The target is the ParE toxin of the parDE type II toxin-antitoxin system from Chitinophaga.

Target sequence, possibly a single domain: MSYTIAYQKVAIEEYELAIDWYAERSEQAAENLVIAIKEKLDLLRTEPDRYRKTYRQFREVALKKYPYSIVYFINEADKMVIITSIYHHKRSPLNKYKKK

Starting binder, a nanobody numbered sequentially along its chain: QVQLVESGGGLVQAGGSLRLSCAASGLTSSIIGMGWFRQAPGKEREFVAAISRRGSTNYADSVKGRFTISRDNSKNTQYLQMNSLKPEDTAVYYCAASEHGPYRRPSLYDYWGQGTQVTVSS

Predicted starting complex, target first:
């Protein structure tokens, strides 16, 4: 059984900004970022509870070669993984769990 | 969970134009990237164009300046305007959508349409 991935608006915007930043510098780096994120999200489809909670309902998985983490929570009732942030590690942590 | 339906294919003379449409339905909030691929008989499927939710575009070199991709997020629909068509543009054109922020690789796309035939006569 697999879970459905859905993005909150801010997470989409963060992901697109990250892609644009790398694409301006190297198309290969931007493609590799997409591949790295896809690999983690594919794992979350089948094992969404693989990563322990870091704050309240939120869970986090870091990318190996990029300074980003995927922040998410699980909506078990609807079998959904809700991506709340593609979070750059150097941003202020005060905004890390801000989904409102 | 996402269904894609292409339309707008057909037969056109060289130098002519066609506009392809692709409407997405279902869980469309998961779509970050959309794009077009094409496959001629006996050839591998090749990248044509892609567009992000923000409107950033990417084109294969063979279509730059002739094809324009666009997207209406309120209708979950993307479009491919094809101008100055050449016989070598003849192929089945596939609409694709991705949950990940797509680029040129077809393996980055999660959903595919059934394809629409474009034939450019010389």
């Amino acid at each position: 059984m697999s879970y459905t991935i859905a993005y909150q608006k801010v997470a989409i915007e963060e992901y697109e900004l990250a892609i644009d930043w790398y694409a301006e510098r190297s198309e290969q780096a931007a493609e590799n970022l997409v591949i790295a994120i896809k690999e983690k999200l594919d794992l979350l489809r089948t094992e969404p509870d693989r990563y322990r909670k870091t704050y309240r309902q939120f869970r986090e998985v870091a990318l190996k070669k990029y300074p980003y983490s995927i922040v998410y929570f699980i909506n078990e009732a609807d079998k959904m993984v809700i991506i709340t942030s593609i979070y750059h590690h150097k941003r202020s942590p005060l905004n890390k769990y801000k989904k409102k | 969970q996402v269904q894609l339906v292409e339309s707008g294919g057909g037969l056109v003379q060289a130098g002519g134009s066609l506009r392809l449409s692709c409407a997405a339905s279902g869980l469309t909030s998961s779509i970050i990237g959309m794009g077009w691929f094409r496959q001629a008989p006996g050839k591998e499927r090749e990248f044509v164009a892609a567009i992000s939710r923000r409107g950033s575009t990417n084109y294969a070199d063979s279509v730059k300046g002739r094809f324009t991709i666009s997207r209406d997020n309120s209708k979950n629909t993307q479009y491919l305007q094809m101008n100055s068509l050449k016989p070598e543009d003849t192929a089945v054109y596939y609409c694709a959508a991705s949950e990940h922020g797509p680029y040129r690789r077809p393996s980055l796309y999660d959903y595919w349409g059934q394809g629409t035939q474009v034939t450019v006569s010389s």

All structures and outcomes here were predicted by computation, and none was measured.

## Variant 1: Ser56 to Gly

Binder Ser56, in CDR2, only grazed the target's Asp20. With Gly there, the model expected unaltered binding. Gly made no lasting target contact, suggesting that the serine had contributed little. Ser stayed.

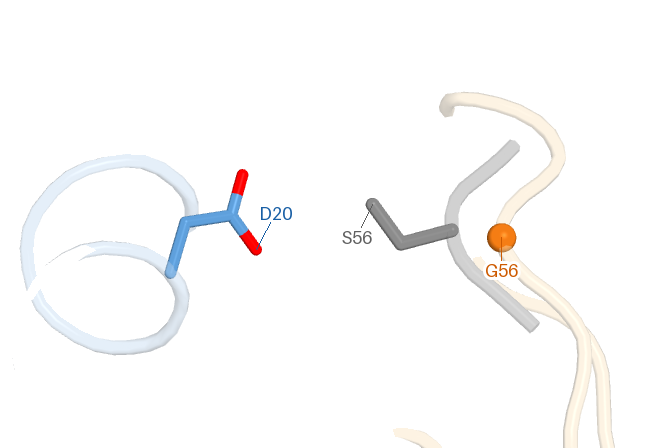
Ser56 to Gly beside target Asp20, with the old side chain gray, the new one orange and target residues blue. Only one of the repeated predictions is pictured each time, with dashes for its possible hydrogen bonds; the description keeps to bonds found in a majority of the models.

## Variant 2: Gly101 to Leu

Gly101, in CDR3, brushed the target's Tyr15, Ile19 and Val34. The Leu variant was predicted to be an equally effective binder. Leu rested against target Tyr15 and Glu16, but binder Ile32 lost its hold on Tyr15, so gain and loss may have cancelled. The change was not kept.

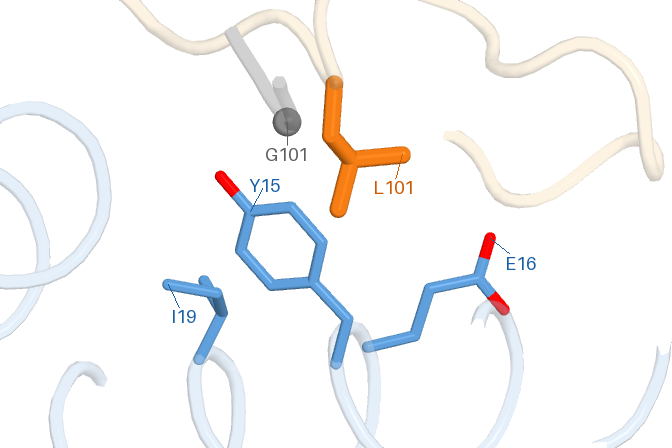
Gly101 to Leu, with target Tyr15, Glu16 and Ile19.

## Variant 3: Arg54 to Lys

Arg54, in CDR2, lay against target Glu16 and Leu17 and formed a salt bridge with Asp20. Lys left predicted binding flat. It touched Glu16 and made a backbone hydrogen bond to it, while binder Leu108 slipped off target Ile35. The Asp20 bridge seemed dispensable, at least with the positive charge preserved. Arg stayed.

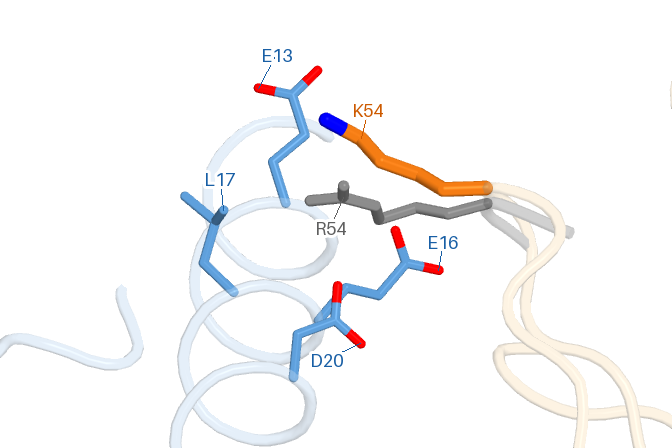
Arg54 to Lys, with target Glu16, Leu17 and Asp20.

## Variant 4: Arg53 to Asp

Arg53, also in CDR2, leaned on target Ile12 and Glu16. For Asp, the model reported severely impaired binding, and it could not place the binder with confidence. A carboxylate beside Glu16 would probably be repelled. The change was dropped.

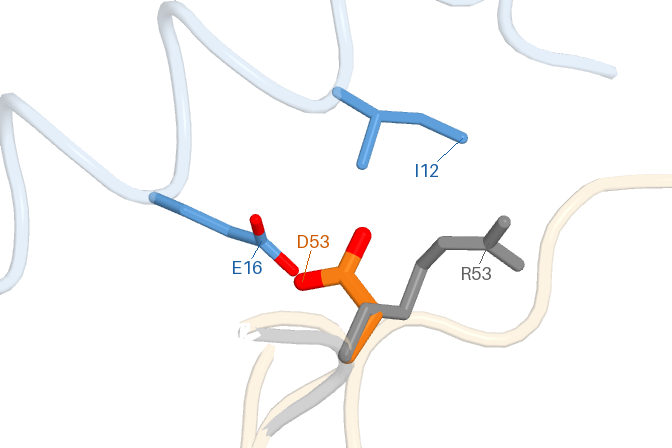
Arg53 to Asp, laid onto the earlier design's pose, with target Ile12 and Glu16.

## Variant 5: Ile32 to Ala

Ile32, in CDR1, packed against the target's Tyr7 and Tyr15. The Ala variant was expected to bind more weakly than the working design. No reliable pose emerged, but a lone methyl group was probably too small to fill the space against the two rings. Ile stayed.

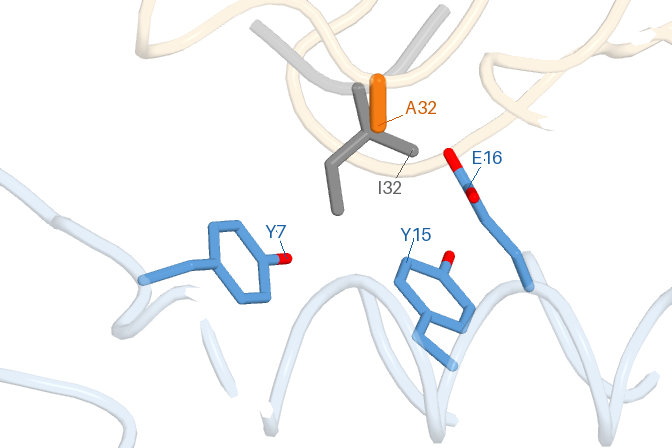
Ile32 to Ala, with target Tyr7, Tyr15 and Glu16.

## Variant 6: Ile32 to Leu

The same Ile32, against target Tyr7 and Tyr15, was next replaced by its isomer. Given Leu, the model expected about the same binding. Leu kept both tyrosines and reached Ile12. Elsewhere, binder Arg54 gained a salt bridge to Glu16, and binder Tyr103 left Ile19 and Ala30. Hydrophobic bulk apparently mattered more than branching, and Ile was retained.

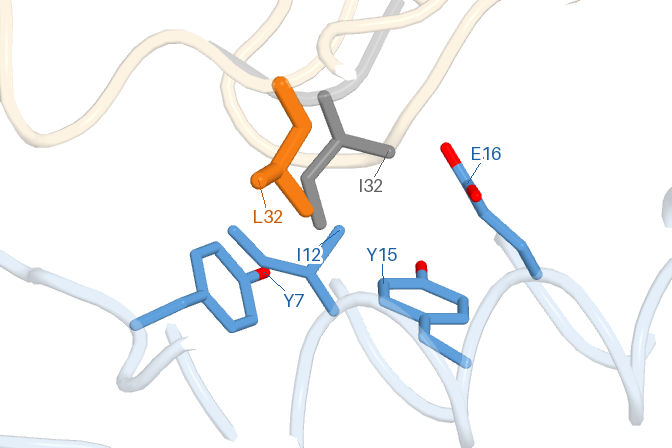
Ile32 to Leu, with target Tyr7, Ile12 and Tyr15.

## Variant 7: Ser107 to Ile

Ser107, in CDR3, had only glancing contact with target Lys38. The Ile variant was a weaker binder in the prediction and was discarded. Its pose was uncertain, and so marginal a contact did not explain the loss.

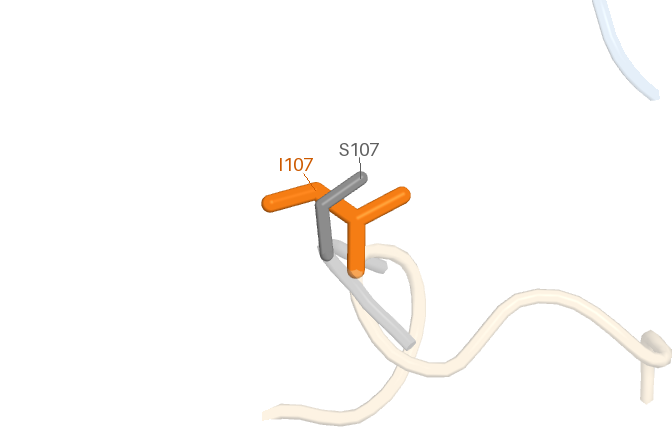
Ser107 to Ile, with no target residue close enough to be drawn.

## Variant 8: Tyr103 to Arg

Tyr103, in CDR3, lay on target Ile19, Ala30 and Val34. With Arg, predicted binding went up. Arg formed a salt bridge with target Glu27 and ran along Ala30, Glu31 and Val34. It likely suited this mixed surface because its hydrocarbon stem could cover nonpolar residues while its charged tip reached an acid. This became the working design.

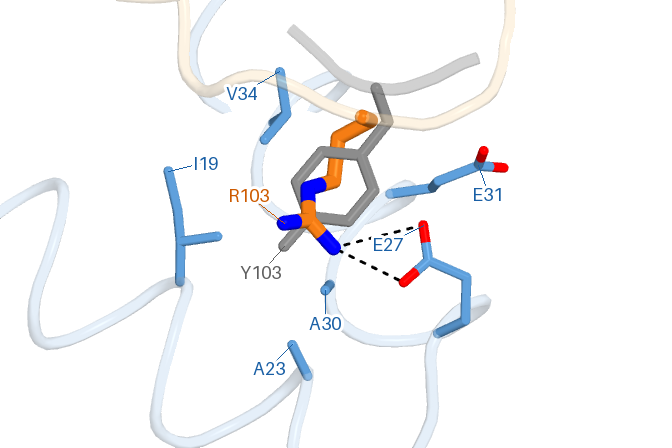
Tyr103 to Arg, with target Ile19, Glu27, Ala30, Glu31 and Val34.

## Variant 9: Leu108 to Glu

Leu108, in CDR3, sat on the target's Val34 and Ile35. The model gave greatly impaired binding for Glu, with no dependable pose. Pressing a charge onto this hydrophobic patch would probably strip away its water with little in return. Leu stayed.

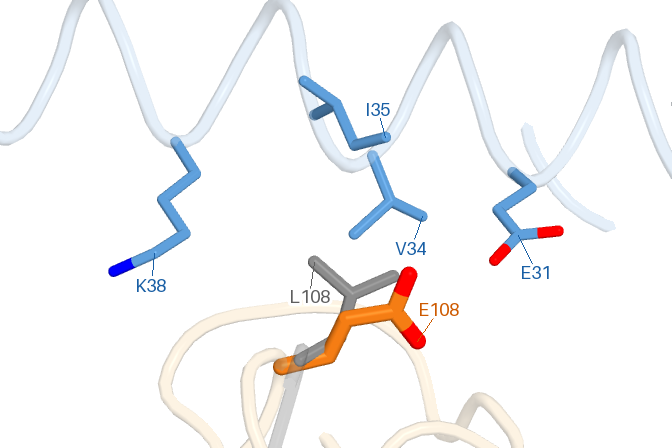
Leu108 to Glu, with target Glu31, Val34, Ile35 and Lys38.

## Variant 10: His100 to Thr

His100, in CDR3, hydrogen-bonded to target Tyr15 and touched Val34 and Lys38. The Thr variant was expected to bind just as tightly. Thr kept Lys38 and made a backbone hydrogen bond to Tyr15. Binder Ile32 lost Tyr15, but binder Asp110 gained a salt bridge with Lys38, perhaps offsetting the reduced packing. His was retained.

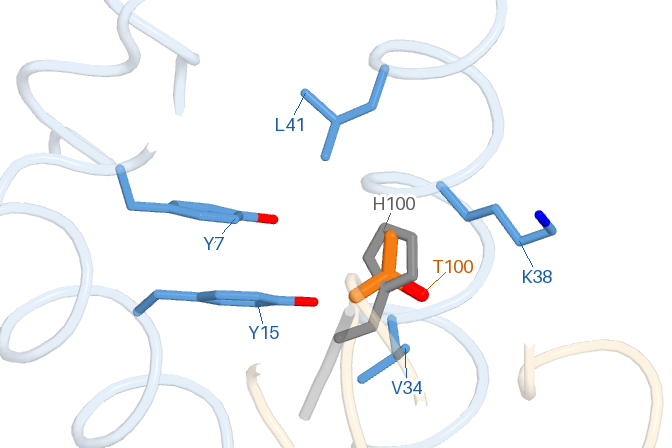
His100 to Thr, with target Tyr15, Val34 and Lys38.

## Variant 11: Arg105 to Lys

Arg105, in CDR3, lay against target Glu31 and formed a salt bridge with it. Given Lys, the model expected no real difference in binding. Lys reproduced both interactions, suggesting that either long, positive side chain could serve. Arg stayed.

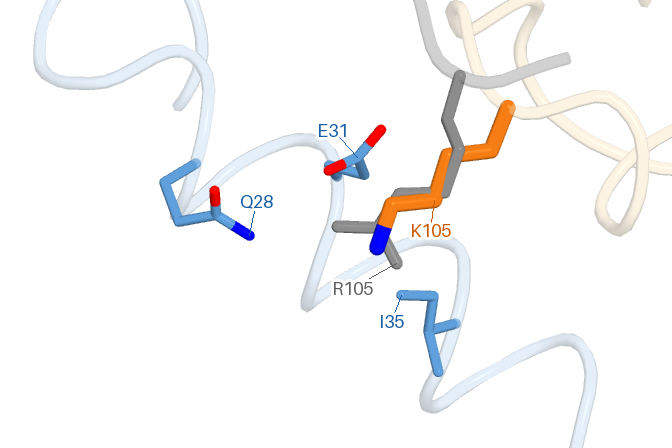
Arg105 to Lys, with target Gln28, Glu31 and Ile35.

## Variant 12: Gly101 to Leu

This change returned in a design that now carried Arg103. Gly101 still only skimmed target Tyr15, Ile19 and Val34. This time the Leu variant was predicted to be a stronger binder, and it became the working design.

Leu settled on target Glu16 and Ile19 without costing binder Ile32 its Tyr15 contact. Binder Arg103 shifted from Ala30 to Ala23, His100 left Val34, and Ser56 lost a hydrogen bond to Asp20. Replacing Tyr103, which had covered Ile19, may have freed that surface for Leu. A neutral change can be worth revisiting once a neighbor is different.

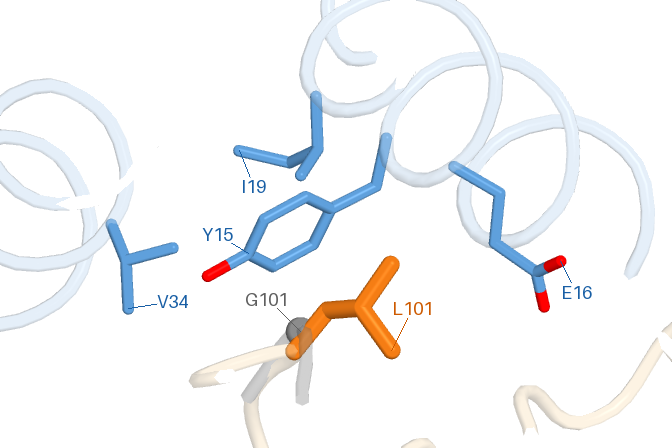
Gly101 to Leu, with target Tyr15, Glu16, Ile19 and Val34.

## Variant 13: Arg53 to Asn

Arg53 now touched target Ile12 and made a backbone hydrogen bond to Glu16. With Asn, computed binding held level. Asn kept both contacts, and binder Leu101 picked up Tyr15. Since Asn is close to Asp in size, the earlier penalty probably came from adding a negative charge more than from losing arginine. Arg was kept.

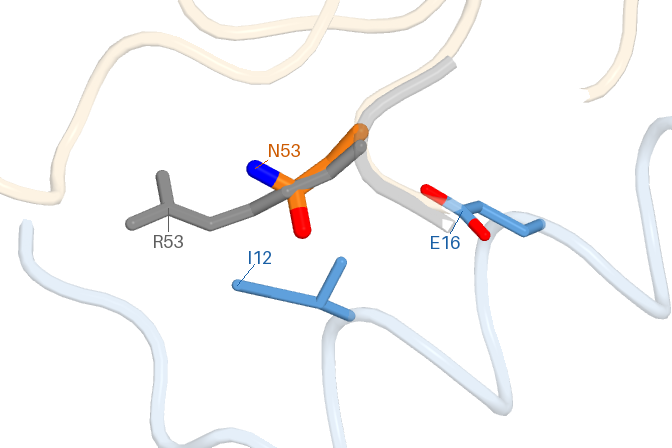
Arg53 to Asn, with target Ile12 and Glu16.

## Variant 14: Asp110 to Glu

Asp110, in CDR3, was at the very edge of contact with target Lys38. The model reported improved binding for Glu, which joined the working design. Glu also only grazed Lys38, so the contacts did not explain the gain, although a longer side chain might place its charge more favorably.

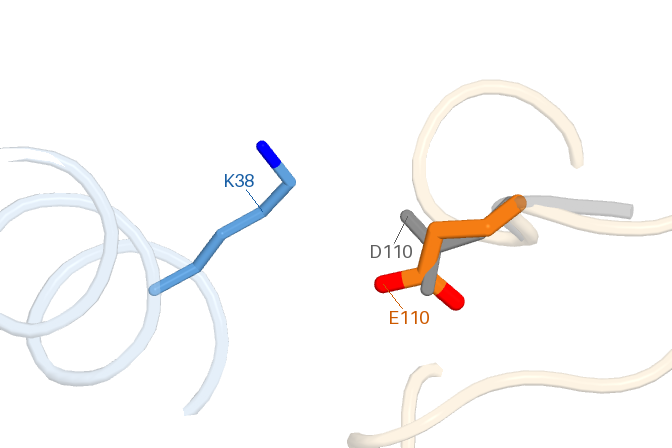
Asp110 to Glu, with target Lys38.

## Variant 15: His100 to Ile

His100 by now hydrogen-bonded to target Tyr15 and nestled among Tyr15, Val34, Lys38 and Leu41. The Ile variant was expected to bind more weakly. Ile retained only Val34 and Lys38, while binder Leu101 took up packing and a backbone hydrogen bond with Tyr15. Binder Arg103 lost Ile19 and Ala23, and Leu108 lost Val34. Given that Thr had been tolerated, a larger, wholly nonpolar branched residue may have unsettled the loop. His stayed.

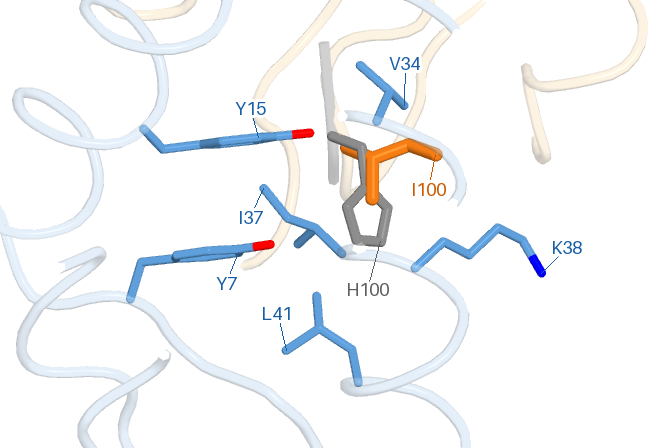
His100 to Ile, with target Tyr15, Val34, Lys38 and Leu41.

## Variant 16: Ser56 to Asn

Ser56 was again only loosely in touch with target Asp20. Given Asn, the model expected unaltered binding. Asn hydrogen-bonded to Asp20, but such a bond at the rim may merely replace one to water. As with Gly, the position seemed to matter little, and Ser remained.

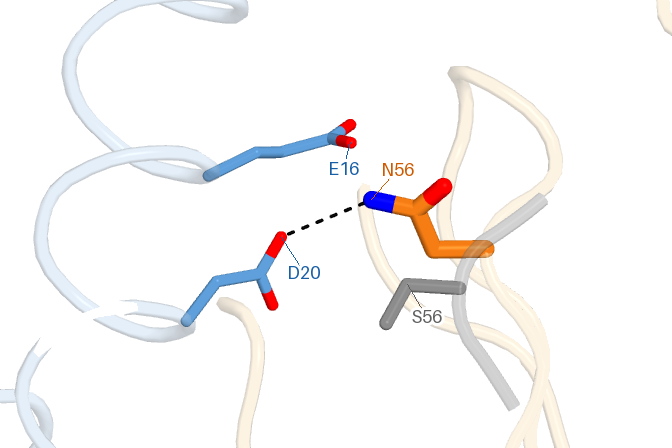
Ser56 to Asn, with target Glu16 and Asp20.

## Variant 17: Arg103 to Glu

Arg103 rested on target Ile19 and Ala23, with its salt bridge to Glu27. The Glu variant was predicted to be a far weaker binder and had no trustworthy pose. Reversing the charge presumably turned attraction to Glu27 into repulsion, consistent with Arg having outperformed neutral Tyr. Arg stayed.

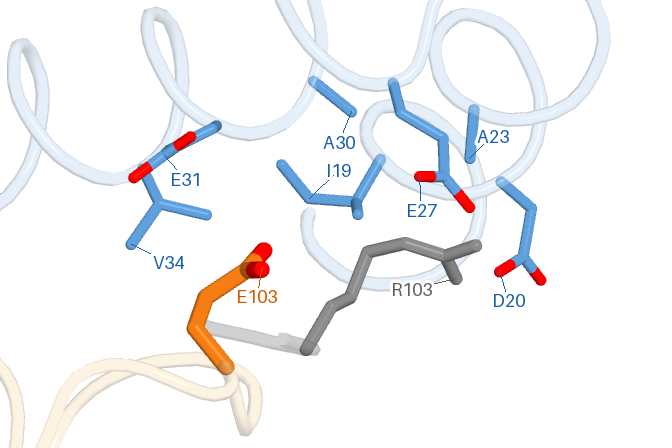
Arg103 to Glu, with target Ile19, Ala23, Glu27 and Glu31.

## Variant 18: Arg54 to Asp

Arg54 lay against target Glu16 and shared a backbone hydrogen bond with it. With Asp, predicted binding fell sharply. Asp still touched Glu16, bringing two negative charges together. Binder Ser52 lost its hydrogen bond and packing with Glu16, and Ile32 lost Tyr15. New contacts from binder Leu101 to Tyr15, and from Arg103 to Glu31 and Val34, did not compensate. Since Lys had been tolerated, repulsion was the likely cause. The change was dropped.

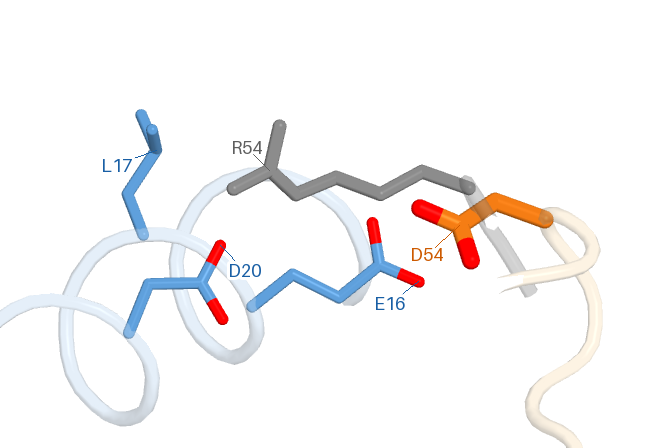
Arg54 to Asp, with target Glu16, Leu17 and Asp20.

## The final design

The best design was variant 14, combining Tyr103 to Arg, Gly101 to Leu and Asp110 to Glu. Its interface was modelled with confidence, and it was predicted to bind far better than the starting nanobody.

Final sequence: QVQLVESGGGLVQAGGSLRLSCAASGLTSSIIGMGWFRQAPGKEREFVAAISRRGSTNYADSVKGRFTISRDNSKNTQYLQMNSLKPEDTAVYYCAASEHLPRRRPSLYEYWGQGTQVTVSS

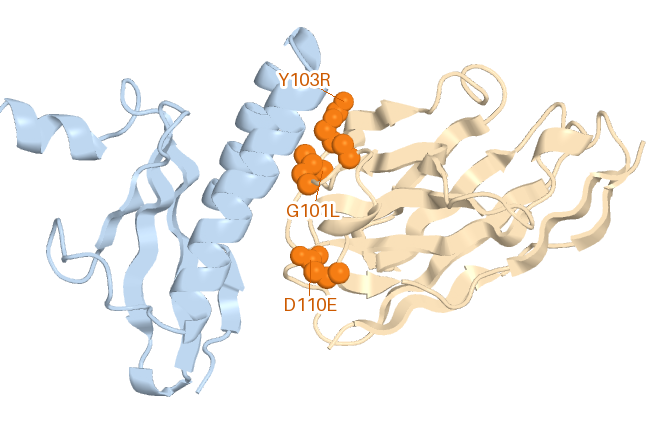
The final complex, with the target pale blue, the binder pale orange and the changed side chains as orange spheres.

## What this target wants

The predictions favored hydrophobic bulk on the target's nonpolar patches: Ile or Leu at binder position 32 against Tyr7 and Tyr15, Leu108 on Val34 and Ile35, and, once Arg103 was present, Leu101 on Ile19. Position 100, by target Tyr15 and Lys38, accepted polar His or Thr.

Near the target's acids, they favored positive side chains: Arg103 at Glu27, Arg or Lys at 105 by Glu31, and Arg or Lys at 54 by Glu16. Position 53 also accepted neutral Asn, and 56 was permissive. Binder acids sat near the target's basic residues, with Glu preferred over Asp at 110 by Lys38, and Glu99 bridging to Arg45. That last contact and the hydrogen bond from binder Ser52 to Glu16 were present in the final model, though neither position was varied.

The predictions argued against Ala at 32, against Ile at 100 or 107, and most strongly against a negative charge at 53, 54, 103 or 108.